# Editing an antibody Fv against a Brucellaceae type I antifreeze protein

The target is a type I antifreeze protein from Brucellaceae, possibly a single domain of it.

Target sequence: MADPKFYLGMGCSSAVTYDELLPLAEEALTKGGCSRPDGIATLSTKRGNPAWVQLAVHYGCELRFFDASRLEDETPRLNSPSQETFKAVGCHGVAEAAALAAAGPNGHLVVGKIASARSTAALAMVPTFPL

Starting Fv, numbered sequentially along each chain: VH: EVQLVESGGGLVQPGGSLRLSCAASGFTISYIFMHWVRQAPGKGLEWVASIVARLGVTYYADSVKGRFTISADTSKNTAYLQMNSLRAEDTAVYYCARNDDEDGDPSFFYWGQGTLVTVSS VL: DIQMTQSPSSLSASVGDRVTITCRASQSISDDLAWYQQKPGKAPKLLIYSTSNLLSGVPSRFSGSRSGTDFTLTISSLQPEDFATYYCQQVDNDYRYTFGQGTKVEIK

A model of the two together, with the target as the first chain:
């Protein structure tokens, strides 16, 4: 197996900072057995919080944004769907769905949703196969 | 109270340079996006540039890339737009703006009142 | 690059009329679409963010909606203070912002 790719999905409530995001991202990556993601993904309406740019610069990785309707397409693959999240943002999960959306249809969750006070994280992996 | 005050506009010849300032008060610019938007007389709005002040990460419209430089001085809570190689089509009112800091929405919730730049022989 | 095409470019209406303004994106975009109002000699002011969210203090006669790549601003009953120019705005994943060309709403 060639080196797999890892995609970090994160969600947040209002006023989240980089100082909260980084430790949770590190926890997810440690649980997933990797040191950096190939990409970070979150909900598109959070794009204006510069903490996301800071996190992507820290890891030197891709930054992707998905709207709630695209994230809702991932609901059959979620470990932890949430009706409260659906009421709030229009999809049943942000962290897990963003990780899966970024990883693509061949990806799968390797770290299910973990949380801090104002953020969530999940990690997806997509295997790569030699030809 | 959030306030943005632009300054530094004026009359300049084609090929000349001008530096605009956006003095911010009621918030700290370090961890926010700051933006410049321009409007030529009688025309629509055009986004020009954005910066995340503490990171120095910048974004430019294609129409100004290579000629304009957005910067910030966090100790003065001020963003800048250095405009070089000015052309007649750069004539506009230049607004600074910022997005929401509560929910992280990328829309421009706060605007300054603008400063006029006229590029004319 | 994403283009935002506003229609109409101008319209004339009477107080009490229902007014609709459309922005069409040249390709699929996110819900991060805003509507701004601008009066002569003034800075723009945000009305609606994220397609349909009304900014606090904006009258409830304003609403925003989406169908595919078409985004609509509706004023349900036009008031004298609503005569202005309206702009839509989107932002993409590369943090490039694009405004529509504007729609001038004038008194009939």
């Amino acid at each position: 197996m060639a080196d797999p790719k890892f995609y970090l999905g994160m969600g947040c409530s209002s006023a989240v900072t980089y100082d909260e995001l980084l430790p949770l991202a590190e926890e997810a990556l440690t649980k997933g057995g990797c040191s950096r993601p190939d990409g970070i993904a979150t909900l598109s309406t959070k794009r204006g919080n510069p903490a996301w740019v800071q996190l992507a610069v820290h890891y030197g990785c891709e930054l992707r944004f998905f709207d709630a309707s695209r994230l809702e397409d991932e609901t059959p693959r979620l470990n932890s769907p949430s009706q409260e999240t659906f009421k709030a943002v229009g999809c049943h999960g942000v962290a897990e769905a963003a990780a899966l959306a970024a990883a693509g249809p061949n990806g799968h969750l390797v770290v299910g949703k973990i949380a801090s006070a104002r953020s969530t994280a999940a990690l997806a992996m997509v295997p790569t196969f030699p030809l | 109270e959030v306030q943005l005050v632009e300054s530094g506009g004026g009359l300049v010849q084609p090929g000349g340079s001008l530096r605009l300032s956006c003095a911010a008060s009621g918030f700290t610019i370090s961890y926010i996006f700051m933006h410049w938007v321009r409007q030529a007389p009688g025309k629509g709005l055009e986004w020009v540039a954005s910066i995340v002040a503490r990171l120095g990460v910048t974004y430019y419209a294609d129409s100004v890339k290579g000629r304009f430089t957005i910067s910030a001085d966090t100790s003065k809570n001020t963003a800048y737009l250095q405009m070089n190689s000015l052309r007649a089509e750069d004539t506009a009112v230049y607004y600074c703006a910022r997005n929401d800091d509560e929910d992280g929405d990328p829309s421009f919730f706060y605007w300054g009142q603008g400063t006029l730049v006229t590029v004319s022989s | 690059d994403i283009q935002m095409t506003q229609s109409p470019s101008s319209l004339s209406a009477s107080v009490g009329d229902r007014v609709t303004i459309t922005c069409r994106a040249s390709q699929s975009i996110s819900d991060d679409l805003a509507w701004y109002q601008q009066k002569p000699g003034k800075a723009p002011k945000l009305l609606i963010y994220s397609t349909s969210n009304l900014l606090s203090g904006v009258p409830s006669r304003f609403s925003g909606s989406r169908s595919g790549t078409d985004f609509t601003l509706t004023i349900s009953s036009l008031q004298p203070e609503d005569f202005a120019t309206y702009y839509c705005q989107q932002v993409d994943n590369d943090y490039r912002y694009t405004f529509g060309q504007g729609t001038k709403v004038e008194i009939k």

All structures and binding effects here are computed predictions that experiments would have to confirm.

## Round 1: heavy-chain p.Tyr31Ile

Predicted affinity is essentially unchanged by p.Tyr31Ile in CDR-H1, and the starting design stays. Tyr31 only grazes target Pro50 and Gln54, whereas isoleucine rests against Pro50. Meanwhile, heavy-chain Val52 shifts from Pro50 to target Val53, so the edit may simply redistribute nonpolar contact.

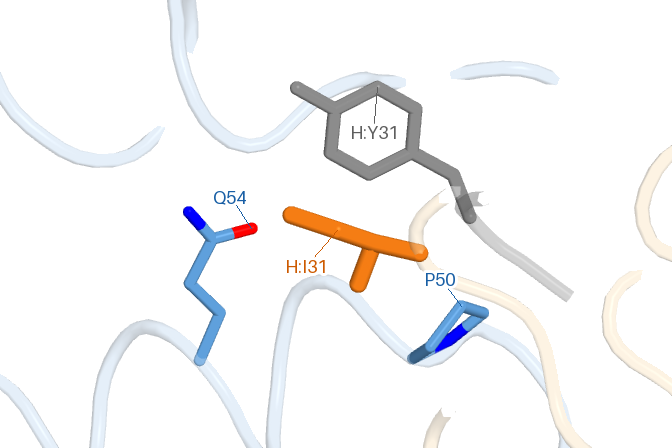
Heavy-chain p.Tyr31Ile with target Pro50 and Gln54, showing the old side chain in gray, the new one in orange and target residues in blue. Each close-up shows one of several predicted models, with close polar atoms joined by dashes; the description keeps to bonds found in a majority of the models.

## Round 2: light-chain p.Tyr95Phe

With p.Tyr95Phe in CDR-L3, predicted affinity rises, making this the best design so far. Tyr95 hydrogen-bonds to the backbone of target Arg47 and lies against Arg47, Val53 and Phe65. Phenylalanine gives up the bond, keeps the packing and also reaches target Leu63. This largely hydrophobic patch seems to suit a ring without a hydroxyl.

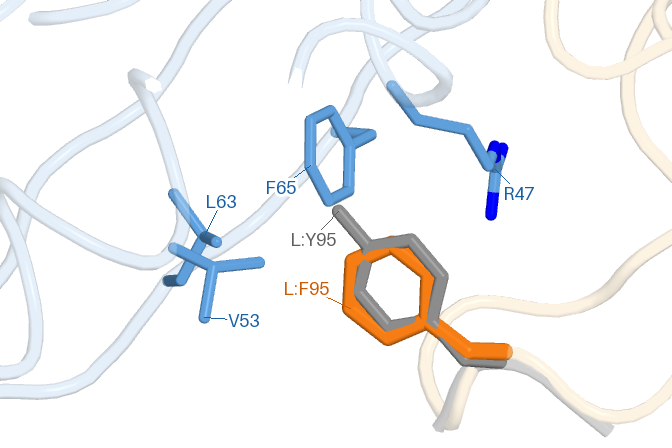
Light-chain p.Tyr95Phe with target Arg47, Val53, Leu63 and Phe65.

## Round 3: heavy-chain p.Asp103Ser

The p.Asp103Ser variant is expected to be a stronger binder, and this CDR-H3 edit is carried forward. Aspartate brushes target Ser14, Thr45 and Lys46, while serine touches Ala15, Thr45 and Lys46 just as lightly. These contacts do not explain the gain, though a neutral side chain may cost less to partly shield from water.

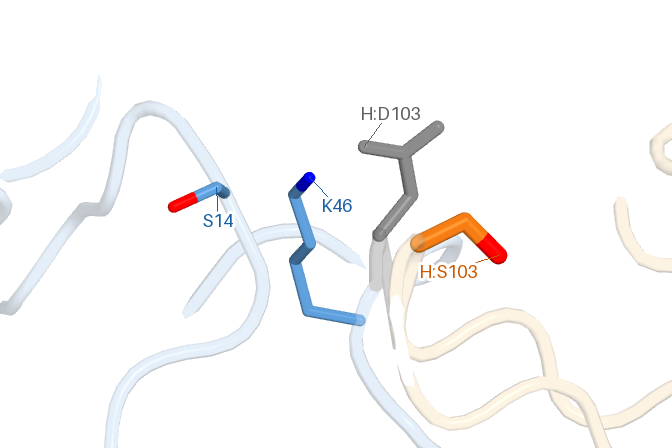
Heavy-chain p.Asp103Ser with target Ser14 and Lys46.

## Round 4: light-chain p.Asn93Asp

Predicted affinity falls sharply with p.Asn93Asp in CDR-L3, so the edit is dropped. Asn93 hydrogen-bonds to target Arg47. An acid might seem a natural partner for arginine, but the variant cannot be placed reliably on the target, leaving the cause open. Extra negative charge beside light-chain Asp92 may be unfavorable.

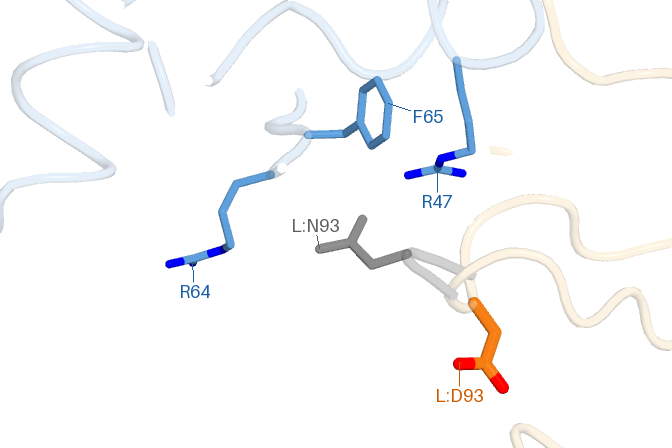
Light-chain p.Asn93Asp, overlaid on the earlier design's pose, with target Arg47, Arg64 and Phe65.

## Round 5: light-chain p.Phe95Tyr

Restoring tyrosine through p.Phe95Tyr gives what is expected to be a much weaker binder, and Phe95 stays. The hydrogen bond to the target's Arg47 backbone returns, and contact with Leu63 disappears. As in round 2, the bond apparently does not repay the cost of burying a hydroxyl and packing less fully.

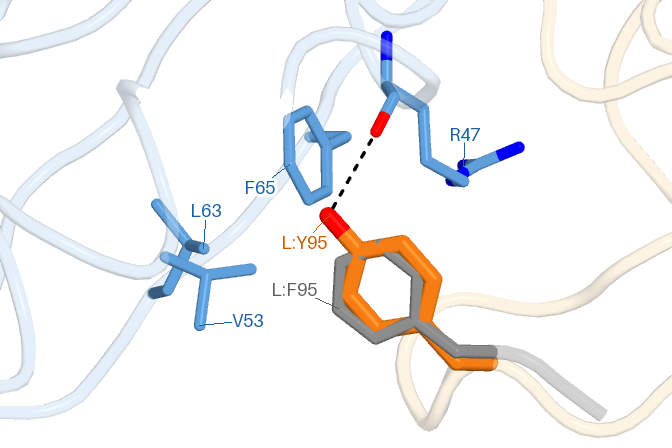
Light-chain p.Phe95Tyr with target Arg47, Val53, Leu63 and Phe65.

## Round 6: heavy-chain p.Pro106Leu

The CDR-H3 edit p.Pro106Leu brings a steep fall in predicted affinity and is discarded. Pro106 sits against target Arg47, while the leucine variant has no dependable modelled position. Proline's compact ring restricts the backbone, so it may both fit this space and hold the loop in shape.

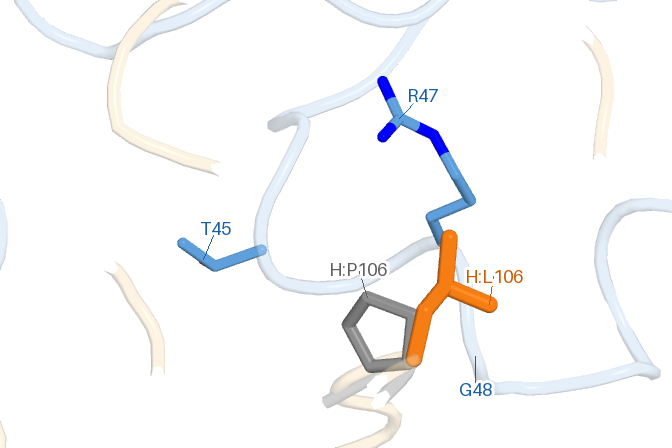
Heavy-chain p.Pro106Leu, overlaid on the earlier design's pose, with target Thr45, Arg47 and Gly48.

## Round 7: light-chain p.Asp31His

After p.Asp31His in CDR-L1, predicted affinity holds about level, and Asp31 is retained. That aspartate lies against target Asp67, putting like charges together. Histidine keeps the contact and replaces the repulsion with a hydrogen bond. The chemistry looks more favorable, but the contacts do not show why no benefit follows.

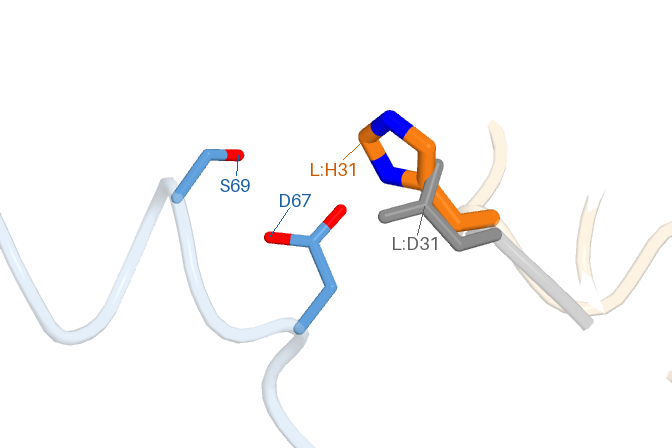
Light-chain p.Asp31His with target Asp67 and Ser69.

## Round 8: light-chain p.Asp92Trp

The Fv carrying p.Asp92Trp is expected to be a far weaker binder and is set aside. Asp92, in CDR-L3, makes only glancing contact with target Arg47, yet with tryptophan no trustworthy binding arrangement emerges. Losing aspartate may disturb a loop whose neighboring residues engage Arg47, and the bulky ring could add crowding.

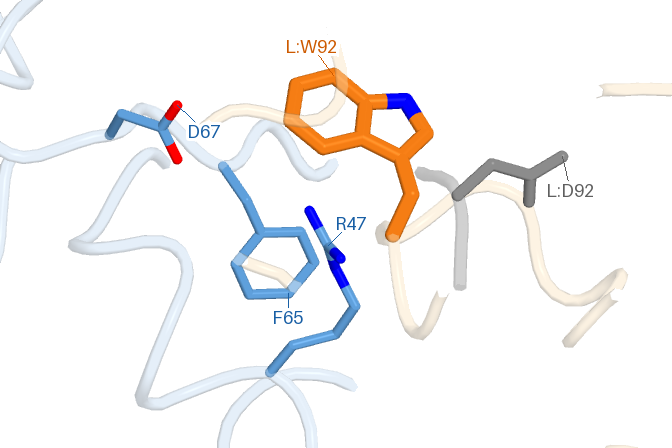
Light-chain p.Asp92Trp, overlaid on the earlier design's pose, with target Arg47, Phe65 and Asp67.

## Round 9: heavy-chain p.Val52Ile + light-chain p.Leu55Gln

Predicted affinity rises with heavy-chain p.Val52Ile + light-chain p.Leu55Gln, and the pair joins the best design so far. In CDR-H2, Val52 contacts target Pro50, while the longer isoleucine spans Pro50 and Val53. Light-chain position 55, in CDR-L2, has no lasting target contact with either residue. Fuller hydrophobic packing is a plausible cause, but neither edit is tested alone, so credit stays with the pair.

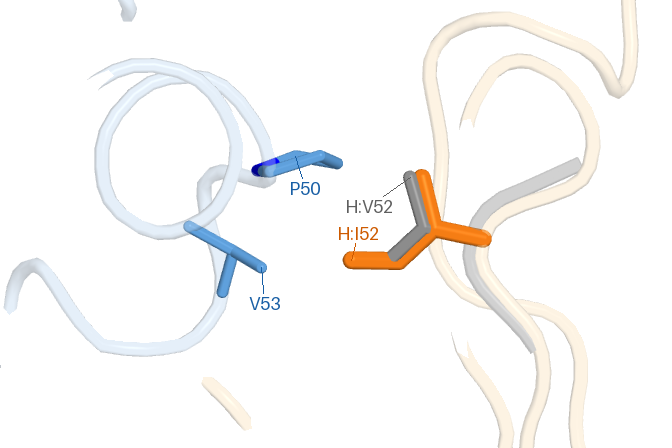
Heavy-chain p.Val52Ile with target Pro50 and Val53.

## Round 10: heavy-chain p.Arg54Gly

There is little change in predicted affinity with p.Arg54Gly in CDR-H2, which is not carried forward. Arginine hydrogen-bonds to target Gln54, whereas glycine makes no persistent contact. Heavy-chain Tyr31 now leans against Gln54, so either the bond contributes little or the new contact offsets its loss.

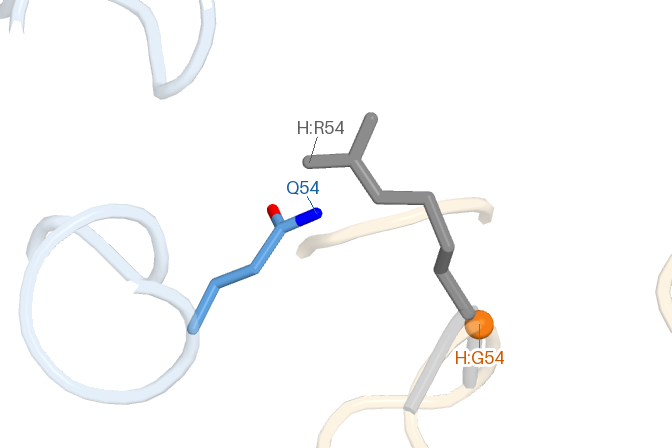
Heavy-chain p.Arg54Gly with target Gln54.

## Round 11: heavy-chain p.Phe33Trp + p.Gly104Ala

Combining p.Phe33Trp + p.Gly104Ala makes predicted affinity fall a long way, and neither is kept. In CDR-H1, Phe33 covers target Gly48 and Pro50. Tryptophan preserves this, reaches Val53 and hydrogen-bonds to the Gly48 backbone.

In CDR-H3, Gly104 forms backbone-to-backbone hydrogen bonds with target Gly48 and Asn49. Alanine keeps the Gly48 bond but merely rests against Asn49, and heavy-chain Glu102 loses its backbone bond to target Ala15. Added bulk may displace CDR-H3, although the two edits' effects cannot be separated.

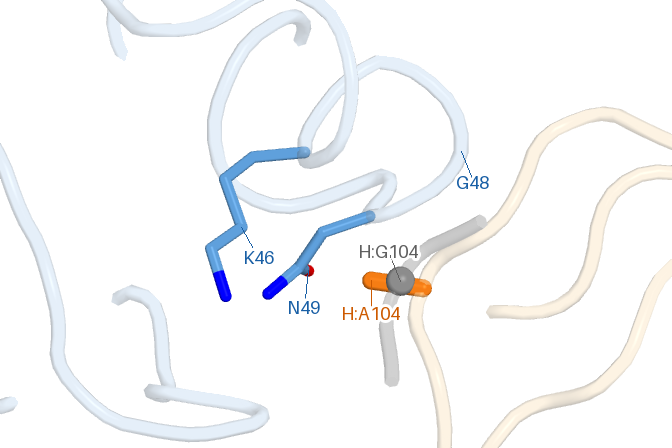
Heavy-chain p.Gly104Ala with target Lys46, Gly48 and Asn49.

## Round 12: heavy-chain p.Phe33Tyr

A much weaker binder is expected from p.Phe33Tyr, so Phe33 remains. Tyrosine keeps phenylalanine's contacts with target Gly48 and Pro50 and adds a hydrogen bond to the Arg47 backbone. Contacts alone do not account for the loss. As at light-chain position 95, a hydroxyl may cost more to accommodate than its bond returns.

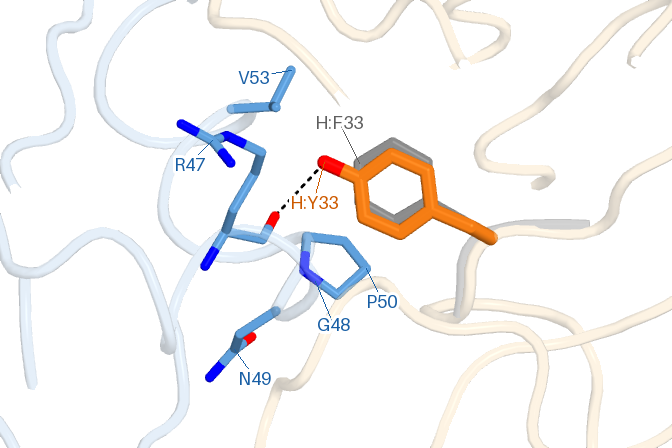
Heavy-chain p.Phe33Tyr with target Arg47, Gly48, Asn49, Pro50 and Val53.

## Round 13: heavy-chain p.Glu102Ile

Predicted affinity scarcely moves with p.Glu102Ile in CDR-H3, leaving the best design so far in place. Glutamate and isoleucine make the same backbone-to-backbone hydrogen bond with target Ala15. That bond needs no particular side chain, which probably explains why such different residues are tolerated.

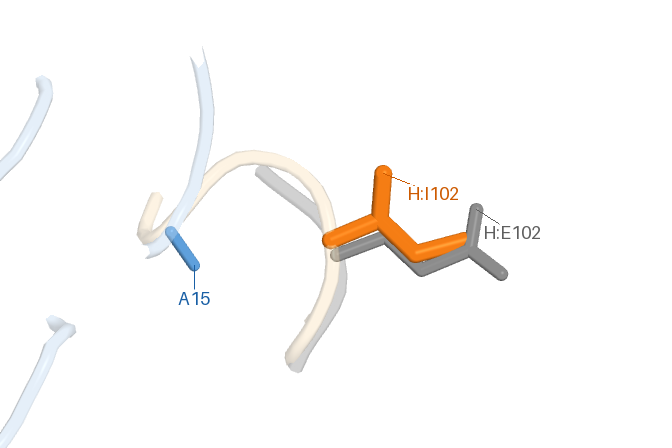
Heavy-chain p.Glu102Ile with target Ala15.

## Round 14: light-chain p.Asp92Gly

With p.Asp92Gly, predicted affinity falls heavily, and the edit is rejected. In the best design so far, the Asp92 backbone hydrogen-bonds to target Arg47, but the glycine variant's placement is too uncertain to read contacts from. Since both tryptophan and glycine fare badly, bulk alone is not the explanation. Aspartate may help shape CDR-L3 or attract the nearby arginine.

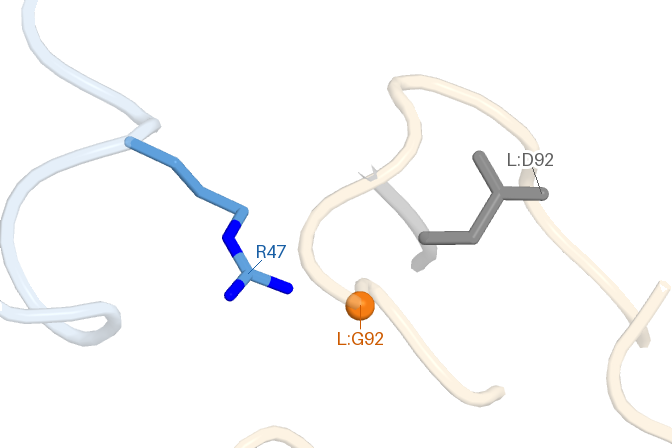
Light-chain p.Asp92Gly with target Arg47.

## Round 15: heavy-chain p.Pro106His

The p.Pro106His variant is expected to be a far weaker binder and is not adopted. Where proline fits against target Arg47, histidine only skims Arg47 and Gly48. Light-chain Asn93 gains a hydrogen bond to the target's Phe65 backbone, but heavy-chain Glu102 loses its bond to Ala15. Together with the leucine result, this suggests that proline supports the shape of CDR-H3.

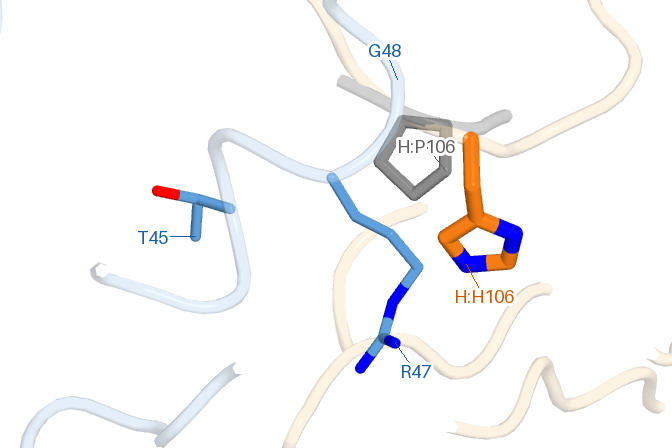
Heavy-chain p.Pro106His with target Thr45, Arg47 and Gly48.

## The resulting design

The best design overall comes from round 9 and carries heavy-chain p.Val52Ile + p.Asp103Ser and light-chain p.Leu55Gln + p.Tyr95Phe. It is expected to be a much stronger binder than the starting Fv, with moderate confidence in the modelled interface.

Final sequence: VH: EVQLVESGGGLVQPGGSLRLSCAASGFTISYIFMHWVRQAPGKGLEWVASIIARLGVTYYADSVKGRFTISADTSKNTAYLQMNSLRAEDTAVYYCARNDDESGDPSFFYWGQGTLVTVSS VL: DIQMTQSPSSLSASVGDRVTITCRASQSISDDLAWYQQKPGKAPKLLIYSTSNLQSGVPSRFSGSRSGTDFTLTISSLQPEDFATYYCQQVDNDFRYTFGQGTKVEIK

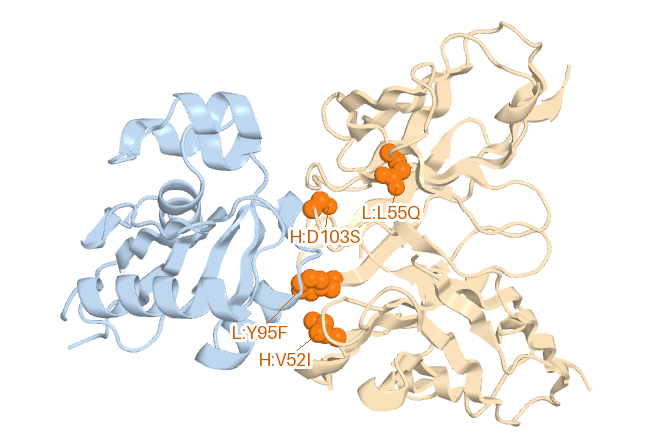
The final complex, with the target in pale blue, the binder in pale orange and side chains that differ from the start as orange spheres.

## What this target wants from a binder

The predictions favor surrounding target Arg47. Light-chain Asp32 supplies a salt bridge, while Ser30, Asn93 and the Asp92 backbone supply hydrogen bonds. Light-chain Val91 and Phe95 and heavy-chain Pro106 provide nonpolar contact. Among the residues tried, aspartate is preferred at light-chain 92, neutral asparagine at light-chain 93 and proline at heavy-chain 106.

Target Pro50, Val53, Leu63 and Phe65 are best met by hydrophobic side chains: phenylalanine at heavy-chain 33 and light-chain 95, with heavy-chain Ile52, Leu55 and Val57 alongside. CDR-H3 contributes backbone bonds from Gly104 to target Gly48 and Asn49 and from Glu102 to target Ala15, and serine is preferred over aspartate between them. Heavy-chain 31, 54 and 102 and light-chain 31 tolerate the replacements tried, without clear gain.

The predictions argue against adding a hydroxyl to either phenylalanine, enlarging heavy-chain 33 and 104 together, or replacing heavy-chain Pro106 or light-chain Asp92 and Asn93. They favor close nonpolar fit and preserved loop backbones over extra hydrogen bonds.